Engineer: The target is a bacterial carrier domain-containing protein: MITRKQSLDLVIQRLGSLALELGKPALLNADESTHLFGDAAHLDSIGLVTLIADLEQDIFNQFGKRVTLADEKAMSRLTSPFRRVGLLADYMVEVVNKV

The starting minibinder is: HRRSEEELKEIFQEMLAIARSRYSGKGSYSYNELSEEDKEKLRKLRDSMSEEDIKLLRRIAGQ

Predicted complex (target, then binder):
Amino acid sequence: MITRKQSLDLVIQRLGSLALELGKPALLNADESTHLFGDAAHLDSIGLVTLIADLEQDIFNQFGKRVTLADEKAMSRLTSPFRRVGLLADYMVEVVNKV
Amino acid sequence: HRRSEEELKEIFQEMLAIARSRYSGKGSYSYNELSEEDKEKLRKLRDSMSEEDIKLLRRIAGQ
């Protein structure tokens, strides 16, 4: 089980690490409204796939669950979980806590 | 030349597989712990996409 706060913290922590590694300092101060991969986004395709893979591993390390955050189900949603930080955090709660 | 949505999804999944390969049974890794070979594979896949491809990918994966 993951809480929304735990999920949001994971996303923000990984964005901070990526900001430093990829030279994107705007991501150091991300919050749930920050754009990820839409038209006004801070990440390119390399940044996004790195973030997704990192979060999948973080979930495994902390919760013992192997999840897939970016599959055809995620890509077919009406609103992409990769649009904004808060949407991704909500999607991670949904995937990790799946009944 | 423009790629279809399905072709772009395939490229995205290929890039994701490379990023995921850092974690094959090991602990926590960072982007800088990708091999230079894998970083080059990621750059080649990203750079193979035209501006039109990238706009479509952002709509598919970021809308």
């Amino acid at each position: 089980m993951i809480t929304r706060k735990q999920s949001l913290d994971l996303v923000i922590q990984r964005l901070g690490s990526l900001a430093l590694e990829l030279g994107k300092p705007a991501l150091l101060n991300a919050d749930e409204s920050t754009h990820l991969f839409g038209d006004a986004a801070h990440l390119d395709s390399i940044g996004l796939v790195t973030l997704i893979a990192d979060l999948e591993q973080d979930i495994f390390n902390q919760f013992g669950k192997r999840v897939t955050l970016a599959d055809e189900k995620a890509m077919s949603r009406l609103t992409s979980p990769f649009r904004r930080v808060g949407l991704l955090a909500d999607y991670m709660v949904e995937v990790v806590n799946k009944v | 030349h423009r790629r279809s949505e399905e072709e772009l999804k395939e490229i995205f999944q290929e890039m994701l597989a490379i990023a995921r390969s850092r974690y094959s049974g090991k602990g926590s890794y960072s982007y800088n712990e990708l091999s230079e070979e894998d970083k080059e594979k990621l750059r080649k896949l990203r750079d193979s996409m035209s501006e039109e491809d990238i706009k479509l990918l952002r709509r598919i994966a970021g809308q």

Analyst: Every structure and outcome here is a computed prediction, and none has been confirmed by experiment.

Engineer: What does mutating the binder's glutamine 63 to isoleucine do?

Analyst: It brings a large predicted loss. Gln63, at the binder's tail, makes a backbone-to-backbone hydrogen bond with the target's Ser80, whereas Ile63 only grazes Ser80 and Arg83. The branched, nonpolar side chain may shift the tail out of register.

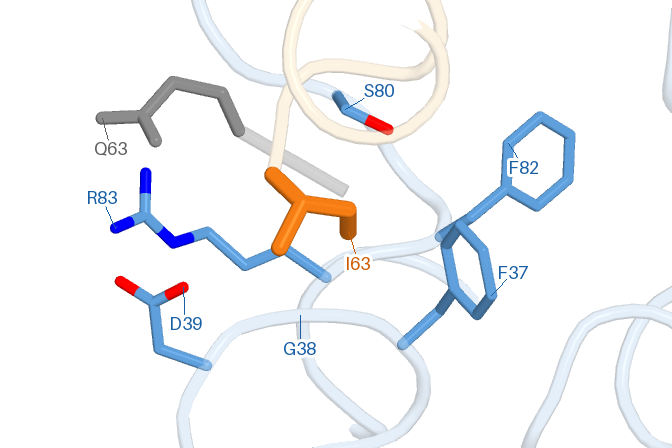
Glutamine 63 to isoleucine near the target's Ser80 and Arg83, with the old side chain gray, the new one orange and target residues blue. The close-ups each come from a single predicted structure, whose polar contacts are dashed; the text follows the consensus of the predictions, so the two can differ.

Engineer: How about lysine 39 to arginine, arginine 58 to tyrosine and alanine 61 to leucine together?

Analyst: That is a predicted gain and becomes the baseline. In the binder's third helix, Tyr58 gives up arginine's hydrogen bond to the target's Leu43 backbone but extends its packing from Phe37 and Gly38 to Asp39. Leu61 keeps alanine's contacts and also reaches the target's Phe82. Position 39 has no stable contact either way. Fuller packing is a plausible cause, though no mutation is isolated.

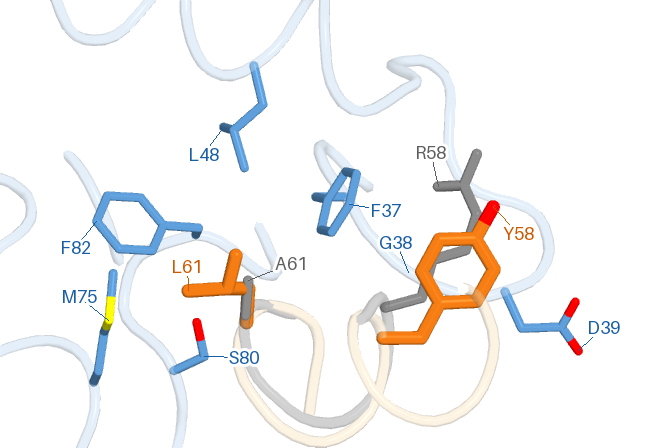
Alanine 61 to leucine and arginine 58 to tyrosine, with the target's Phe37, Asp39, Met75 and Phe82.

Engineer: And glutamine 13 to asparagine, leucine 16 to phenylalanine and tyrosine 58 to phenylalanine?

Analyst: The set scores far below the baseline. In the first helix, the shorter Asn13 loses the hydrogen bond to the target's Ala70 backbone. Phe16 adds Ala70 to its packing on the target's Val49 and Ile52, but may crowd the neighboring binder Phe12, which leaves Ile52. Phe58 trades the target's Gly38 and Asp39 for Asp44. Any of these could contribute.

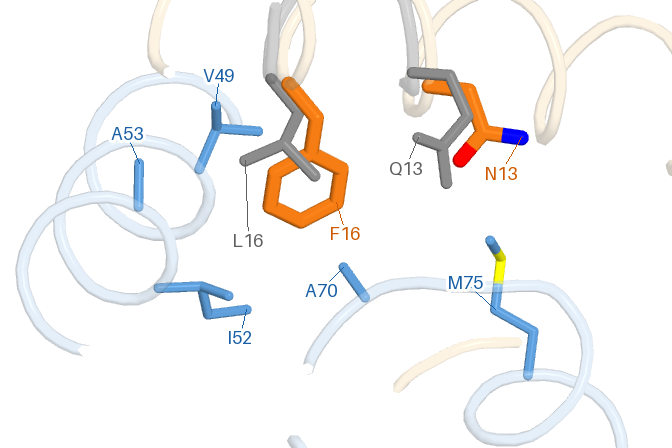
Leucine 16 to phenylalanine and glutamine 13 to asparagine, with the target's Val49, Ile52 and Ala70.

Engineer: What about arginine 22 to lysine?

Analyst: It is expected to hurt. Both form a salt bridge with the target's Asp54, but only arginine also hydrogen bonds to the Thr50 backbone. Charge alone seems insufficient, perhaps because arginine's broad tip can serve both partners.

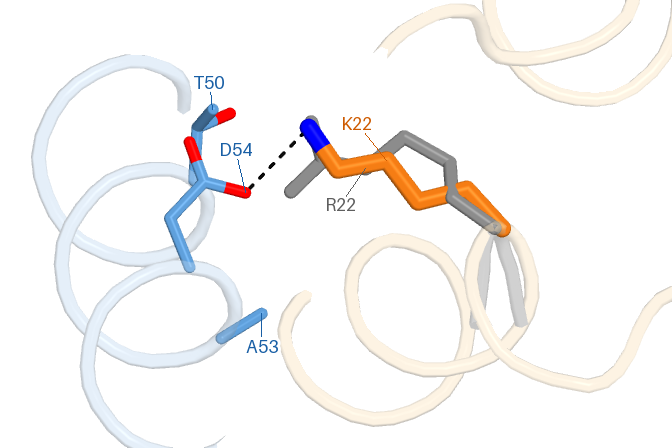
Arginine 22 to lysine, with the target's Thr50 and Asp54.

Engineer: What happens with glutamine 63 to asparagine?

Analyst: It scores level with the baseline, which stays. Asn63 keeps the backbone bond to the target's Ser80 and adds a hydrogen bond to the Leu78 backbone, without evident benefit. Unlike isoleucine, either amide appears compatible with this tail position.

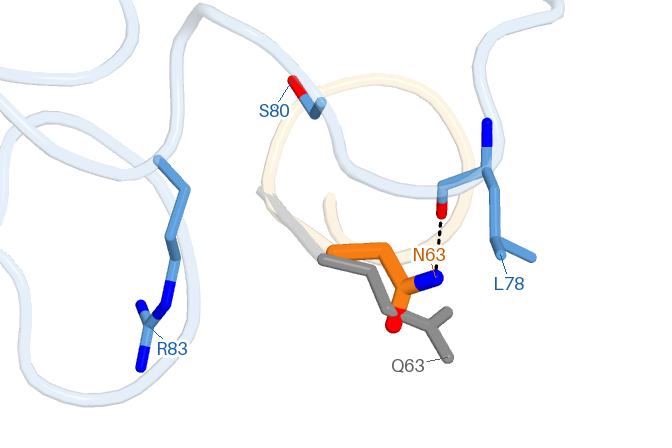
Glutamine 63 to asparagine, with the target's Leu78 and Ser80.

Engineer: Next, tyrosine 31 to phenylalanine, isoleucine 60 to leucine and leucine 61 to phenylalanine?

Analyst: No real change is predicted, so they are not kept. Phe31, in a binder loop, sits closer against the target's Glu21, Leu60 firms up contact with the target's Met75, and Phe61 retains leucine's partners. Meanwhile the binder's Phe12 loses Met75, so packing may simply be redistributed.

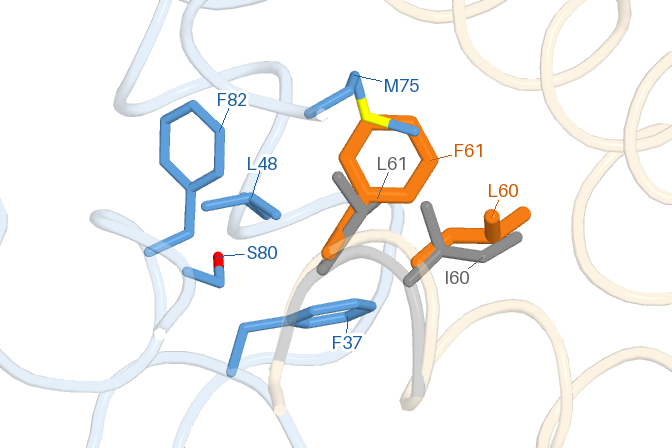
Leucine 61 to phenylalanine and isoleucine 60 to leucine, with the target's Phe37, Met75 and Phe82.

Engineer: How do lysine 9 to proline, phenylalanine 12 to histidine and leucine 57 to isoleucine fare?

Analyst: Together they are computed to be unfavorable. Pro9 loses lysine's salt bridge to the target's Glu72 and its packing on Met75, and proline can disrupt a helix. Phe12 lies against the target's nonpolar Leu48, Val49, Ile52 and Met75, while the more polar His12 only brushes Leu48 and Val49. Ile57 still meets the target's Phe37, making the first-helix mutations the likelier causes.

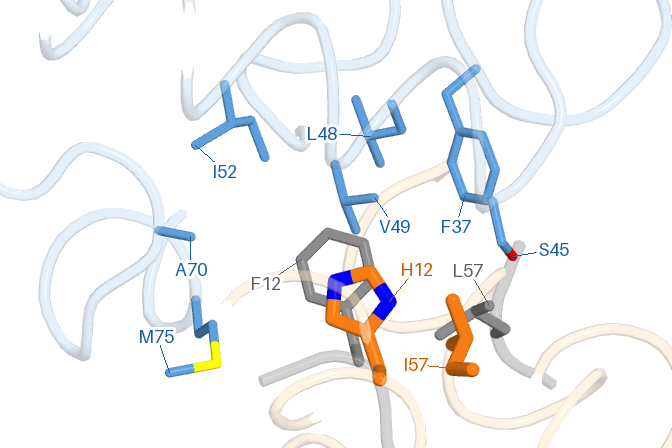
Phenylalanine 12 to histidine and leucine 57 to isoleucine, with the target's Phe37, Leu48, Val49 and Ile52.

Engineer: And arginine 20 to glutamate, tyrosine 31 to glutamine and leucine 42 to phenylalanine?

Analyst: The predicted loss is large. Arg20's salt bridge with the target's Glu56 gives way to neighboring negative charges. Gln31 hardly reaches the target, and Phe42, in the second helix, adds the target's Val49 to its contact with Ile46. Repulsion is the natural suspect, though this trial cannot single it out.

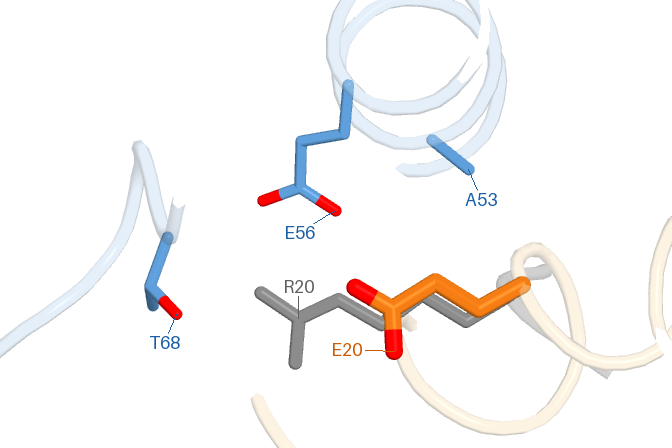
Arginine 20 to glutamate, with the target's Ala53 and Glu56.

Engineer: What does tyrosine 31 to serine do alone?

Analyst: It is computed to be neutral, leaving the baseline in place. Tyr31 only skims the target's Glu21, and Ser31 only skims Arg14, so the ring seems to contribute little.

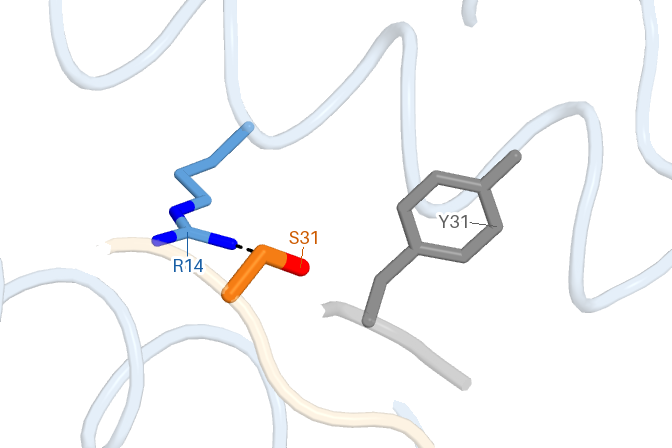
Tyrosine 31 to serine near the target's Arg14, with the old binder overlaid on the new pose.

Engineer: And phenylalanine 12 to leucine?

Analyst: That scores below the baseline. Leu12 keeps the target's Val49 but loses Leu48, Ile52 and Met75. Being nonpolar is apparently not enough, and covering this patch may take phenylalanine's broad ring.

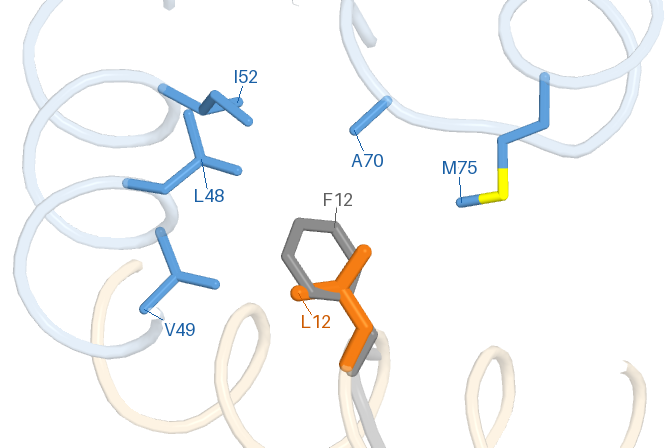
Phenylalanine 12 to leucine, with the target's Leu48, Val49, Ile52 and Met75.

Engineer: What about methionine 15 to isoleucine?

Analyst: A loss is predicted. Met15 stretches from the first helix across the target's Ser45, Ile46 and Val49, while Ile15 meets only Val49. The binder's Arg46 also loses its salt bridge to the target's Asp44. Methionine's length and flexibility probably suit this spot.

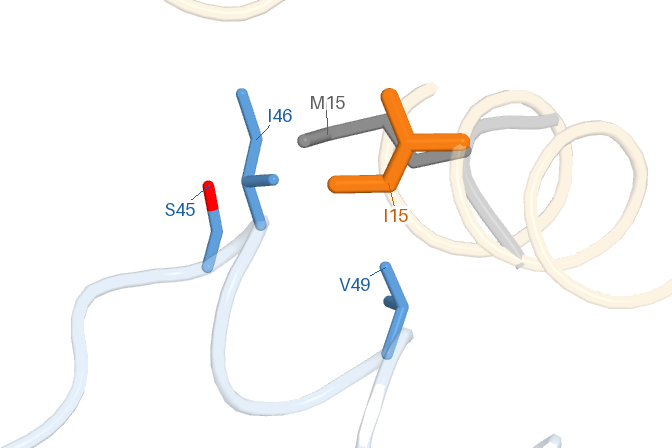
Methionine 15 to isoleucine, with the target's Ser45, Ile46 and Val49.

Engineer: How does tyrosine 31 to asparagine compare?

Analyst: It roughly ties the baseline and is not adopted. Asn31 replaces a faint contact with a hydrogen bond to the target's Arg14. An exposed bond like this may offer little over bonding to water.

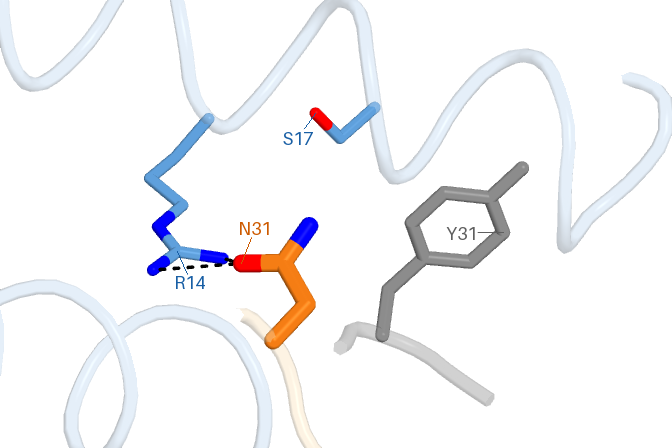
Tyrosine 31 to asparagine near the target's Arg14 and Ser17, with the old binder overlaid on the new pose.

Engineer: And tyrosine 29 to alanine?

Analyst: The mutation is expected to hurt. Tyr29, in the same loop, rests on the target's Asn61, while Ala29 instead makes a backbone hydrogen bond to Arg14. The binder's Phe12 also loses the target's Ile52. The fit may shift, but the contacts give no clear cause.

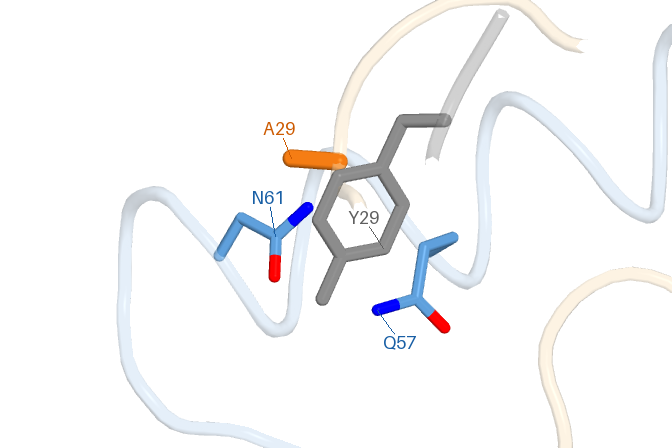
Tyrosine 29 to alanine, with the target's Gln57 and Asn61.

Engineer: What does serine 4 to threonine do?

Analyst: The prediction is essentially unchanged, as is the baseline. Neither residue, near the binder's N-terminus, makes lasting contact with the target.

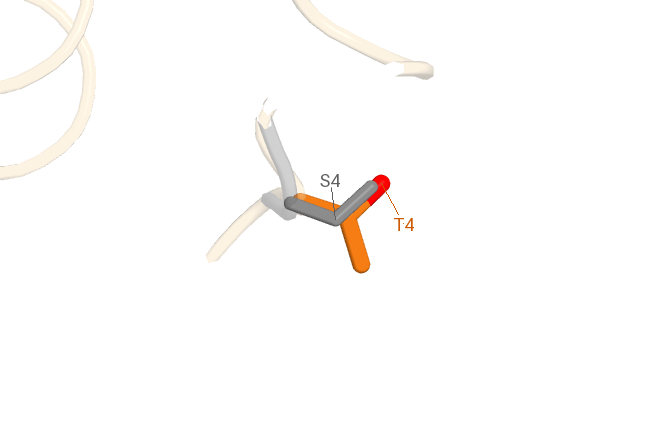
Serine 4 to threonine, with no target residue close enough to draw.

Engineer: How about tyrosine 23 to arginine?

Analyst: It is computed to be unfavorable. Tyr23, in the first helix, hydrogen bonds to the target's Asp54 and lies against Asp54 and Gln57. Arg23 keeps Gln57 but exchanges Asp54 for a salt bridge to Glu56. Even on this acidic surface, tyrosine's ring and hydroxyl seem worth more than another positive charge.

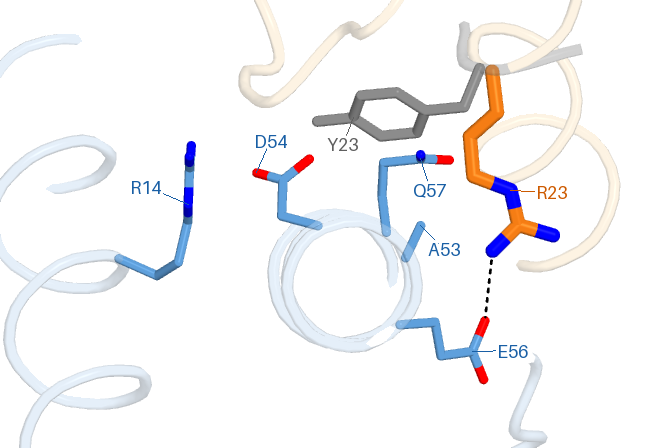
Tyrosine 23 to arginine, with the target's Asp54, Glu56 and Gln57.

Engineer: And lysine 9 to methionine, tyrosine 31 to asparagine and tyrosine 58 to leucine?

Analyst: They score far below the baseline. Met9 keeps the target's Met75 but cannot form the Glu72 salt bridge, Leu58 falls short of the target's Asp39, and Asn31 has no steady partner. Since Asn31 alone is neutral, suspicion falls on positions 9 and 58.

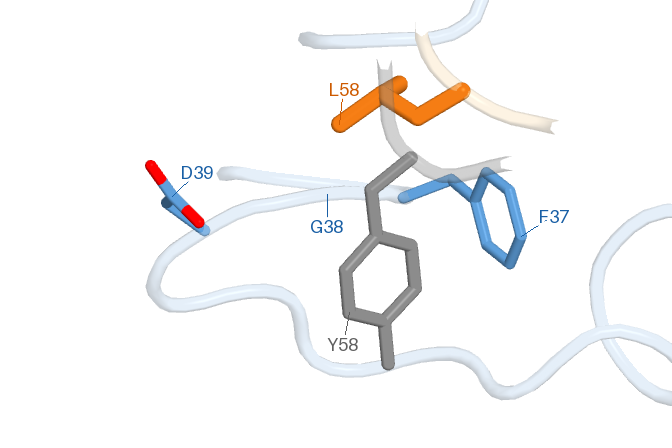
Tyrosine 58 to leucine, with the target's Phe37, Gly38 and Asp39.

Engineer: What happens with tyrosine 29 to aspartate?

Analyst: It is expected to help and joins the baseline. Asp29 leaves the target's Asn61 and finds no stable partner, while the binder's Ser28 gains a backbone hydrogen bond to Asn61. Alanine also removes the ring yet scores lower, so aspartate may favor a different loop shape. The contacts alone do not settle it.

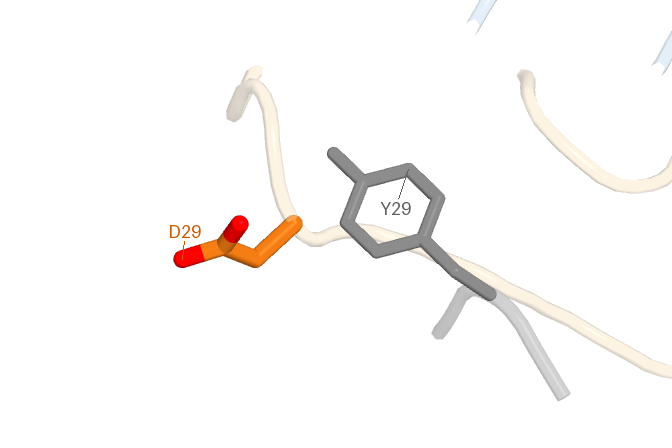
Tyrosine 29 to aspartate, with the old binder overlaid on the new pose and no target residue close enough to draw.

Engineer: And glutamine 63 to asparagine on this baseline?

Analyst: Again it is computed to be neutral, so Gln63 stays. The backbone bond to the target's Ser80 persists, and the added bond to the Leu78 backbone brings no apparent advantage.

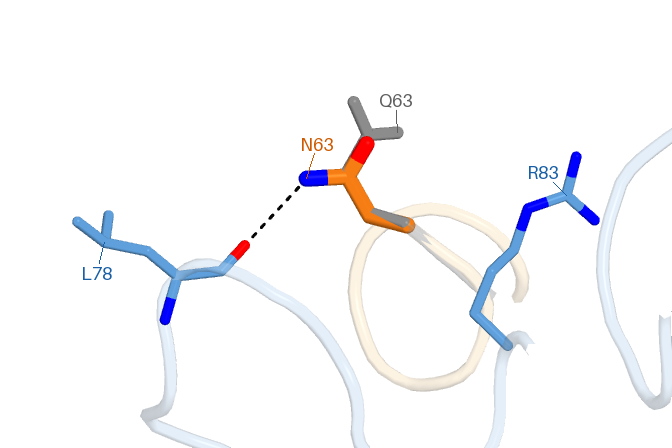
Glutamine 63 to asparagine, with the target's Leu78 and Arg83.

Engineer: What about leucine 45 to lysine, lysine 55 to glutamate and glutamine 63 to asparagine?

Analyst: The combination is a predicted loss. Asn63 bonds as it does alone, and positions 45 and 55, in the second and third helices, have no steady target contact before or after. The interface does not explain this, though those two mutations might disturb the binder's own fold.

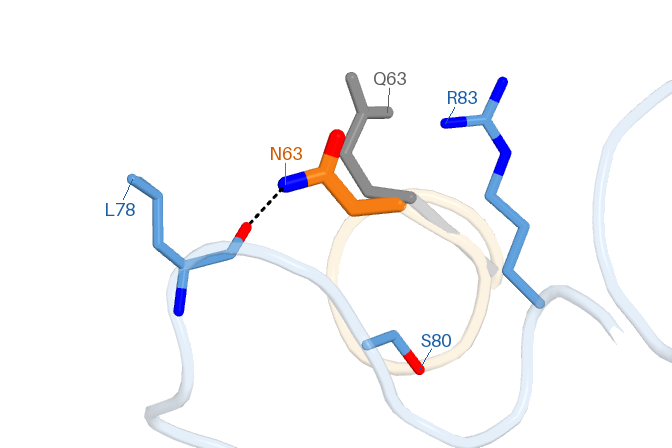
Glutamine 63 to asparagine, with the target's Leu78, Ser80 and Arg83.

Engineer: Which design comes out best overall?

Analyst: It carries tyrosine 29 to aspartate, lysine 39 to arginine, arginine 58 to tyrosine and alanine 61 to leucine. It scores above the start, with a confidently predicted interface: HRRSEEELKEIFQEMLAIARSRYSGKGSDSYNELSEEDREKLRKLRDSMSEEDIKLLYRILGQ

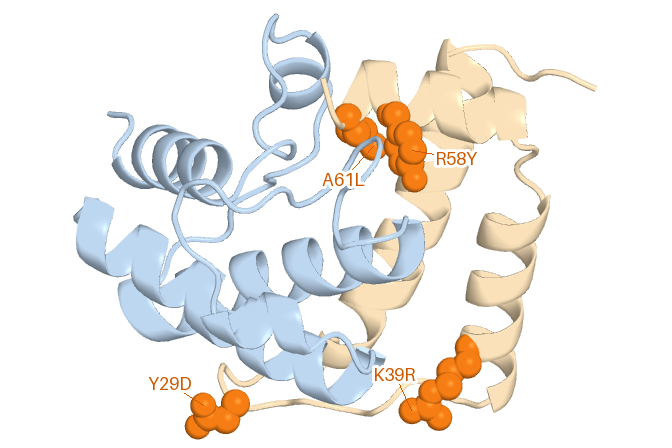
The final complex, with the target pale blue, the binder pale orange and side chains that differ from the start as orange spheres.

Engineer: So what does this target want from a binder?

Analyst: The predictions favor broad nonpolar coverage of the target's Ile46, Leu48, Val49, Ile52 and Met75, with an aromatic ring at binder position 12, a long flexible methionine at 15 and leucine alongside at 16. The binder's Tyr58 and Leu61, favored as part of a set, cover the target's Phe37 region.

Around that core, they favor the binder's Arg22 and Tyr23 at the target's Asp54 and, less certainly, positive charges at binder positions 9 and 20 facing the target's Glu72 and Glu56, with Gln13 reaching its Ala70 backbone. Either amide suits binder position 63, aspartate is preferred at 29, and positions 4 and 31 look tolerant.

They argue against shortening the core side chains, putting isoleucine at the tail and, probably, facing the target's acidic residues with negative charge. An extra hydrogen bond does not by itself bring a predicted gain.